Researcher: The target is an ATPase from the TACK group, possibly just one domain of it. Its site is mostly helical and mixes charged and hydrophobic side chains.

The target sequence is: MVVKVVKRNGSVEEFAREKLVTSILKTGSDLCTARELAEEVERHFAGRDEVKSEEIRSKVLELLKEKDVRLYENWIVYDRAVKKRL

The starting minibinder, 92 residues long, is: SIERRERIFQRFDEDMDEFFDLVERIISILERQGNEEKAQIYKNLELDVMQDVQDIFEPGSNSKSDEELVKKVEEMIEELDKVIEILKKVLQ

A model of the two together, with the target as the first chain:
Amino acid sequence: MVVKVVKRNGSVEEFAREKLVTSILKTGSDLCTARELAEEVERHFAGRDEVKSEEIRSKVLELLKEKDVRLYENWIVYDRAVKKRL
Amino acid sequence: SIERRERIFQRFDEDMDEFFDLVERIISILERQGNEEKAQIYKNLELDVMQDVQDIFEPGSNSKSDEELVKKVEEMIEELDKVIEILKKVLQ
């Protein structure tokens, strides 16, 4: 089942696991960890027809903080530096 | 400058989004055609790109100079631009 992601601007796109993996890699995570976290996010929202991008971001941050607080902090730093992410 | 770095990372994010959009379209077409062997070639390309991103952002790099990170990201943008051109031609 394909989950739809509703962006802040109202646009809708399909959930792309690989884009989420890449976003996690930017925190300094290794690929194995990034894939595991992305799969858990996908499982968390399984059964939903649509999910807001903010919900995905919040879940990713929760998992990063539980896994390794440095990854969580790096996400926040990158997000602030770029301003227009997810 | 801060503005230059923001544009570089924004460009990197845009290139990554375009790369995945193009490569996933190619994979989908090949799988519908039953060409799993060729589809796997493009899945391996996705893996290669993700490994390059991992190398750029690995944990030891988090404490390094922002300028080294920006230089690696600029190099990746150059590589992505070339790959994106190729993928666009494949879809033509």

Modeller: All structures and binding effects discussed here are predicted, not measured. Each mutant is compared with the parent sequence, meaning the best design so far.

Researcher: In the binder's first helix, F9 rests against target Y78 and V82, and F20 against target E18, K19 and T22. What do F9L and F20R do together?

Modeller: Computed binding goes down sharply, and no reliable bound arrangement emerges. Leucine offers less surface and arginine puts a charge near target K19, so either change could be responsible.

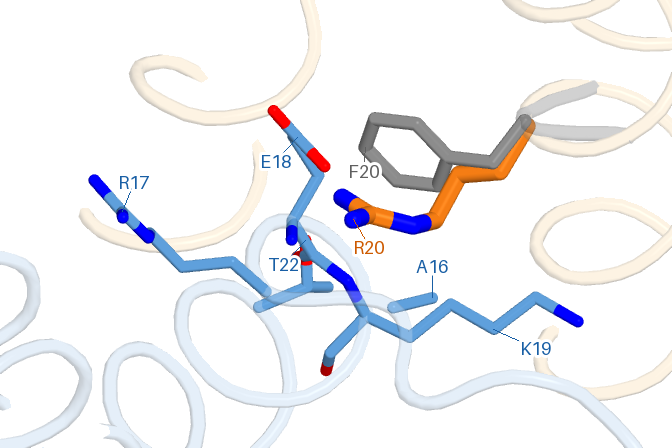
F20R overlaid on the parent's pose near target E18, K19 and T22, with the old side chain gray, the new one orange and target residues blue. Throughout, dashed lines are the polar contacts of just the one model drawn; the text counts only contacts that most of the models share.

Researcher: What about V53F with P59T? Binder V53, in the second helix, touches target L25, and P59, in a loop, touches target G28.

Modeller: That mutant is expected to be a much weaker binder, and its placement is uncertain. Phenylalanine may crowd the interface, or losing proline may loosen the loop.

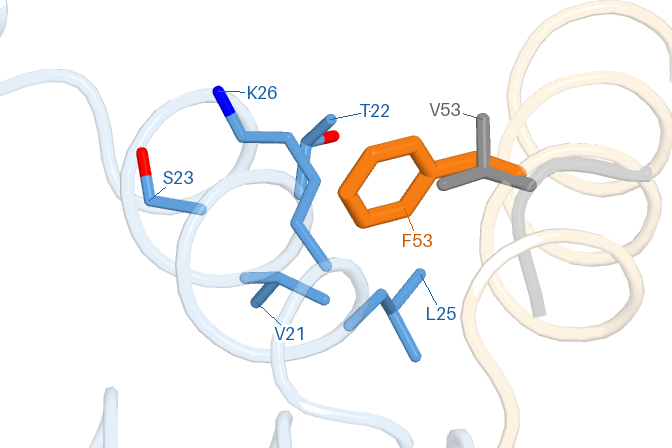
V53F overlaid on the parent's pose near target T22, L25 and K26.

Researcher: Binder D13, in the first helix, forms a salt bridge with target K26 and hydrogen-bonds to target Y78. How does D13E fare?

Modeller: It brings a large predicted loss, with no dependable docking. The charge is unchanged, so the extra methylene probably misaligns the carboxylate with its partners.

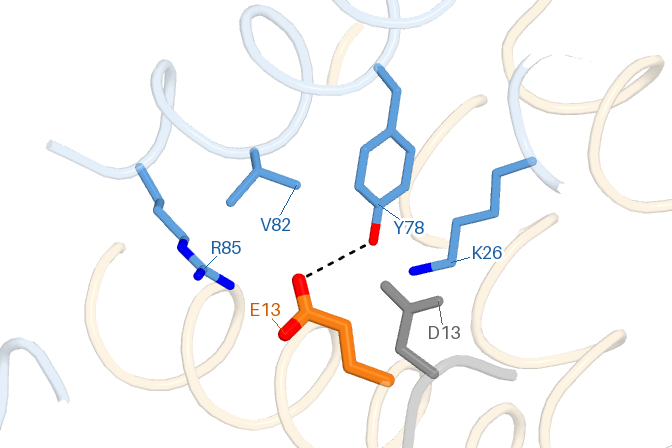
D13E with target K26 and Y78.

Researcher: And D21S with Q54A? Binder D21 pairs with target K19, while Q54 lies against target L25, D30 and L31 and hydrogen-bonds to the L31 backbone.

Modeller: Computed binding goes down, and the complex is uncertain. The shorter side chains presumably give up those polar links, though their effects cannot be separated.

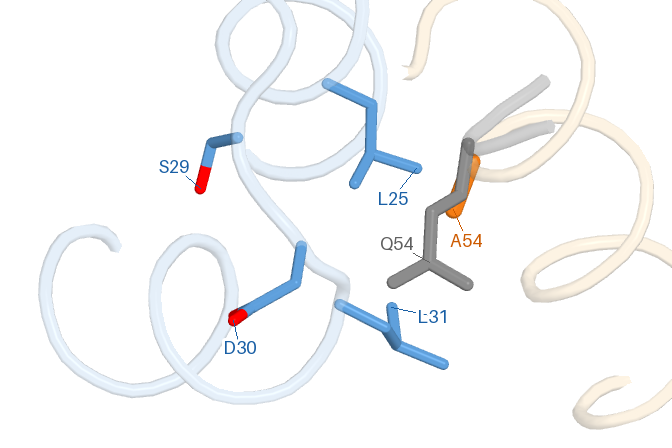
Q54A with target L25, D30 and L31.

Researcher: Suppose D13S replaces the aspartate that engages target K26 and Y78, and Q51G removes a second-helix side chain that grazes target L31.

Modeller: The predicted loss is large, with no trustworthy placement. Serine cannot form a salt bridge and glycine tends to destabilize helices, so both may contribute.

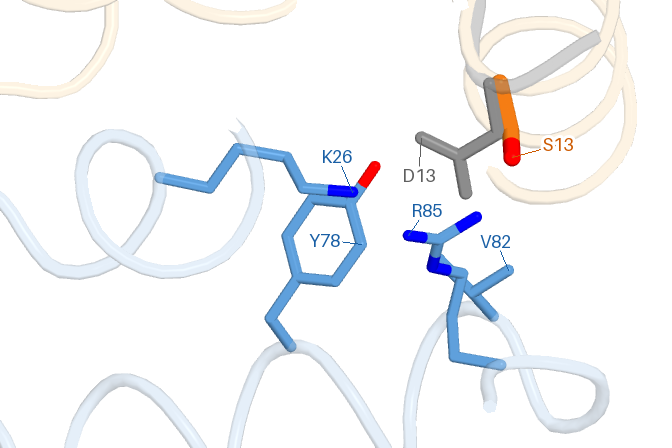
D13S overlaid on the parent's pose near target K26 and Y78.

Researcher: What does P59V do alone, where the binder's loop meets target G28?

Modeller: It is expected to be a weaker binder, and its position on the target is unresolved. Valine is also hydrophobic, which suggests that proline's backbone constraint matters.

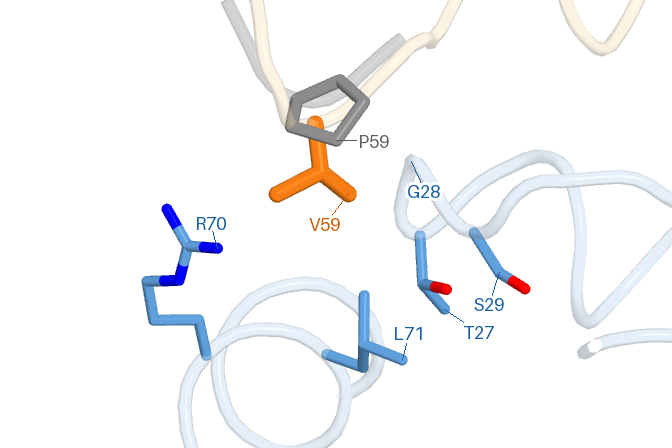
P59V with target T27, G28 and S29.

Researcher: Binder E6, early in the first helix, leans on target A81. What follows from E6R?

Modeller: Computed binding goes up sharply, and this mutant becomes the parent sequence. R6 contacts target A81 and V82, and binder Q10 gains a hydrogen bond to the V82 backbone. Arginine's length and positive charge may suit this end of a target helix, where backbone carbonyls tend to be exposed.

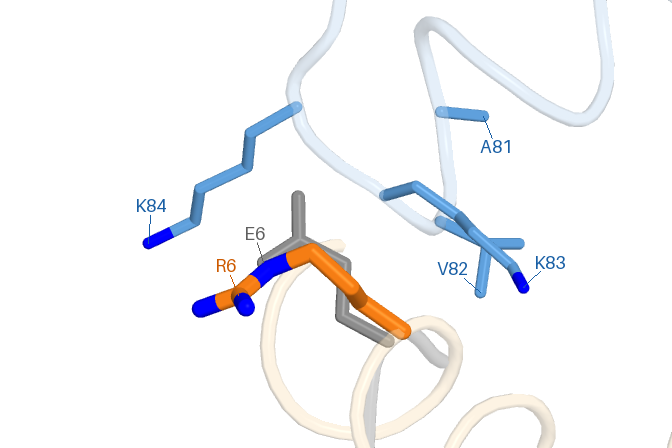
E6R with target A81, V82, K83 and K84.

Researcher: How about D21Y with Q51V, changing the salt-bridge partner of target K19 and the glutamine that brushes target L31?

Modeller: A large predicted loss follows. Y21 finds no lasting contact, and V51 still only brushes L31. Binder F20 gains contact with target T22, but M16 and V53 lose theirs, and binder M50 leaves L31. Losing the salt bridge or placing valine in the helix may shift the fit.

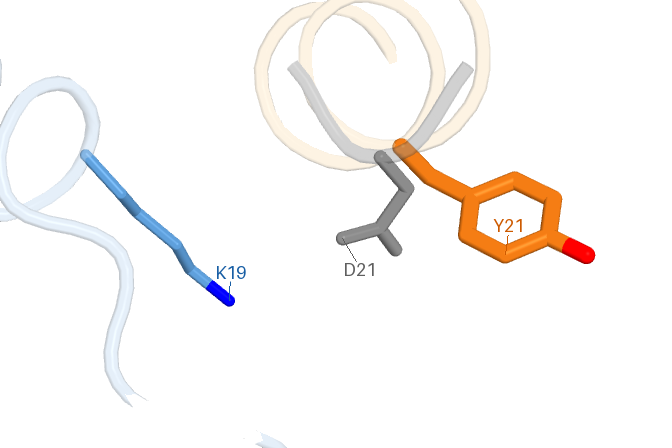
D21Y with target K19.

Researcher: Binder loop residue E58 hardly reaches target G28. What happens with E58N?

Modeller: Computed binding is essentially unchanged, so the parent sequence stays. N58 settles against G28 and hydrogen-bonds to its backbone, but binder P59 loses its contact there. The two effects may cancel.

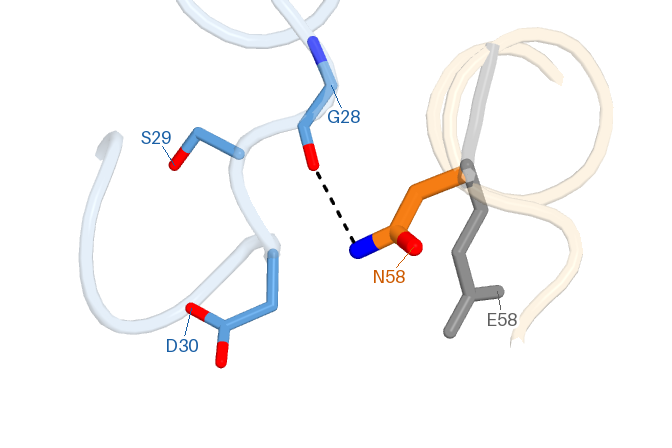
E58N with target G28, S29 and D30.

Researcher: And D17W, at a first-helix position in faint contact with target K19?

Modeller: This is expected to be a far weaker binder, without a well-defined complex. Target K7 and K19 are nearby, and a bulky neutral ring probably suits them less than a small acid does.

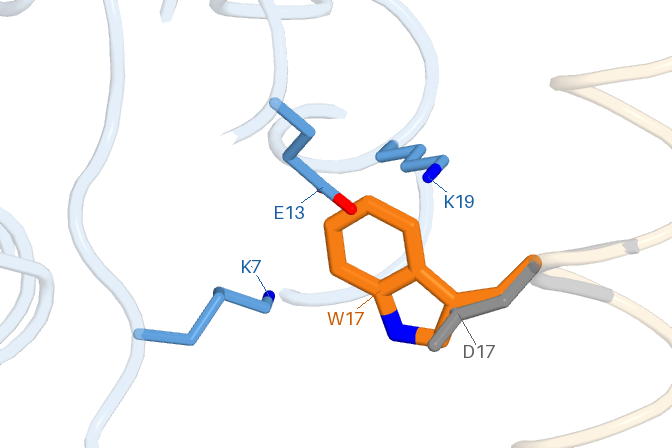
D17W overlaid on the parent's pose near target K7, E13 and K19.

Researcher: What does F9K do to the ring's site against target Y78 and V82?

Modeller: Computed binding goes down steeply, and the binder cannot be placed reliably. A charged lysine is probably a poor substitute for an aromatic ring on this hydrophobic patch.

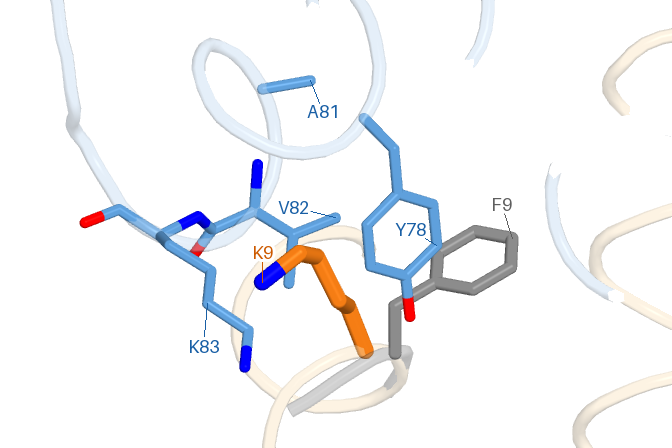
F9K overlaid on the parent's pose near target Y78 and V82.

Researcher: Consider E24N with Q54Y. Binder E24 sits near the like charge of target E18, and Q54 meets target L25, D30 and L31.

Modeller: The pair gives a large predicted loss and no convincing bound structure. Any relief of repulsion may be outweighed by tyrosine's bulk or a lost backbone hydrogen bond, but neither change is isolated.

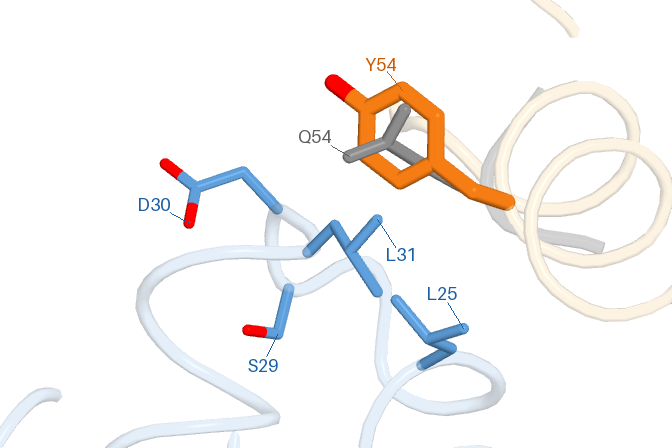
Q54Y with target L25, D30 and L31.

Researcher: Binder E46, in the second helix, also lies near target E18. What if E46L accompanies E58Q, at the loop position skimming target G28?

Modeller: That is expected to be a much weaker binder. L46 rests against E18, while Q58 only skims target G28 and D30. Target T22 again gains binder F20 and loses M16 and V53, hinting that this rearrangement costs more than removing a like charge returns.

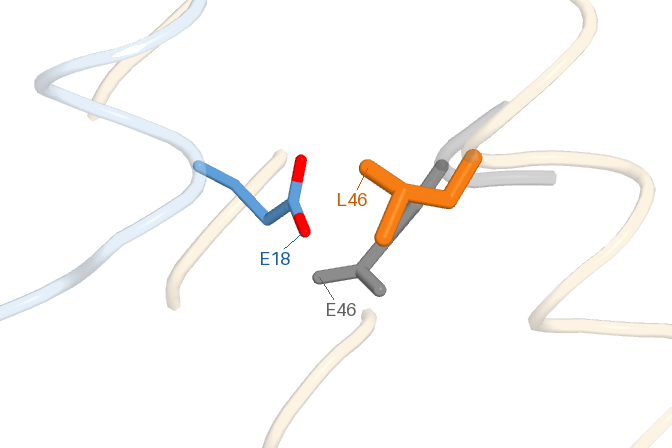
E46L with target E18.

Researcher: What about Q10L with M50I? Binder Q10 hydrogen-bonds to the target V82 backbone, and second-helix M50 contacts target E18, V21 and L31.

Modeller: There is a predicted gain, and both changes join E6R in the parent sequence. L10 lies against target V82, and I50 against target E18 and T22. Binder R6 now hydrogen-bonds to the V82 backbone, and binder D13 and D17 gain salt bridges to target K83 and K19, respectively. Meanwhile, binder D21 loses its bridge to K19, and Q54 loses its target D30 contact and L31 hydrogen bond. The branched hydrophobic side chains may seat the helices better, though neither earns the credit alone.

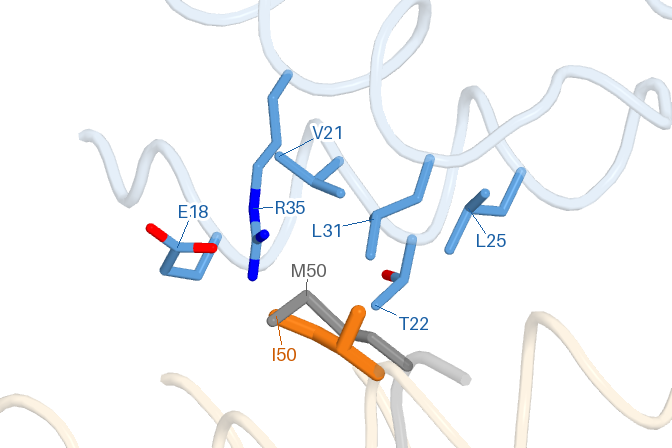
M50I with target E18, V21, T22 and L31.

Researcher: Binder E46 now rests against target E18, and E58 has no persistent contact. How do E46Q and E58N fare together?

Modeller: Computed binding goes down. Q46 scarcely reaches E18, while N58 hydrogen-bonds to the backbone of target G28 and S29. Binder Q54 gains contact with target L31, but P59 again loses G28. Since E58N was neutral earlier, E46Q is the likelier cause, although the parent sequence differs.

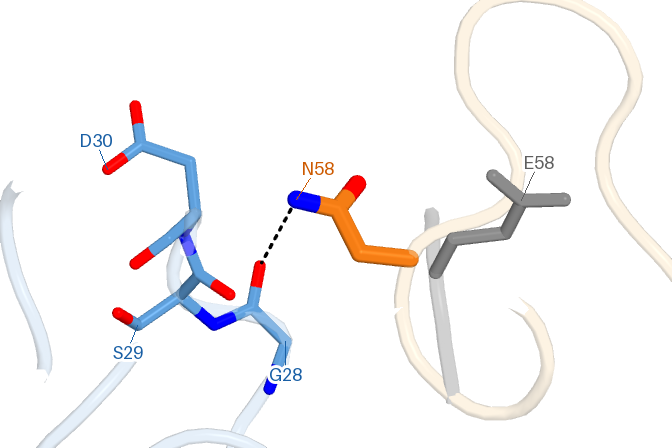
E58N with target G28, S29 and D30.

Researcher: And F12V, where a first-helix ring makes only glancing contact with target K26?

Modeller: The predicted loss is large. V12 has no stable target contact, binder D13 loses its bridge to target K83, and binder M16 leaves target T22. The ring may support the interface indirectly by positioning its neighbours.

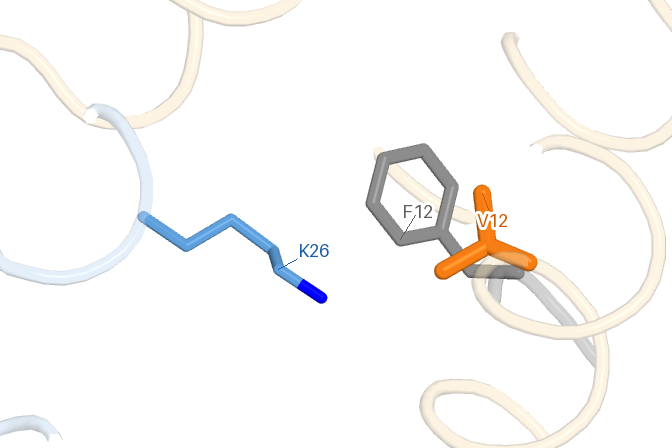
F12V with target K26.

Researcher: Which design comes out best overall?

Modeller: The one carrying E6R, Q10L and M50I. It is expected to be a much stronger binder than the starting design, and its interface is predicted with confidence.

Its sequence is: SIERRRRIFLRFDEDMDEFFDLVERIISILERQGNEEKAQIYKNLELDVIQDVQDIFEPGSNSKSDEELVKKVEEMIEELDKVIEILKKVLQ

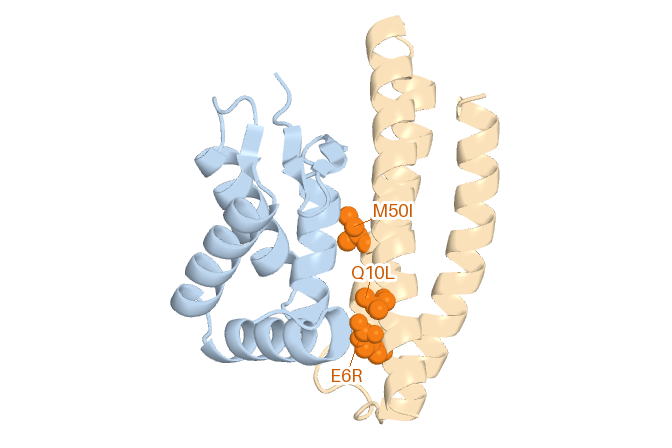
The final complex, with the target pale blue, the binder pale orange and the side chains from E6R, Q10L and M50I as orange spheres.

Researcher: So what does this target want from a binder?

Modeller: On the binder's first helix, the predictions favor arginine at 6 to reach the target V82 backbone, phenylalanine at 9 against target Y78 and V82, and short acids facing the lysines: D13 for target K26 and K83, and D17 for target K7 and K19. They also favor leucine at 10 and isoleucine at 50, as a pair.

Binder M16, F20, I50, V53 and F57 supply a hydrophobic face along the target helix from E18 to K26, although M16 and F57 are never varied. F12 appears to support the interface, and proline at 59 seems to suit the loop beside target G28.

The predictions argue against a lysine at 9, a longer acid at 13, a bulky ring at 17 or a small side chain at 12. Paired changes also suggest caution with aromatic rings at 21, 53 and 54, and with removing the acids near target E18. An added contact does not ensure a predicted gain, and every mutant seen to pull binder M16 away from target T22 shows a large predicted loss.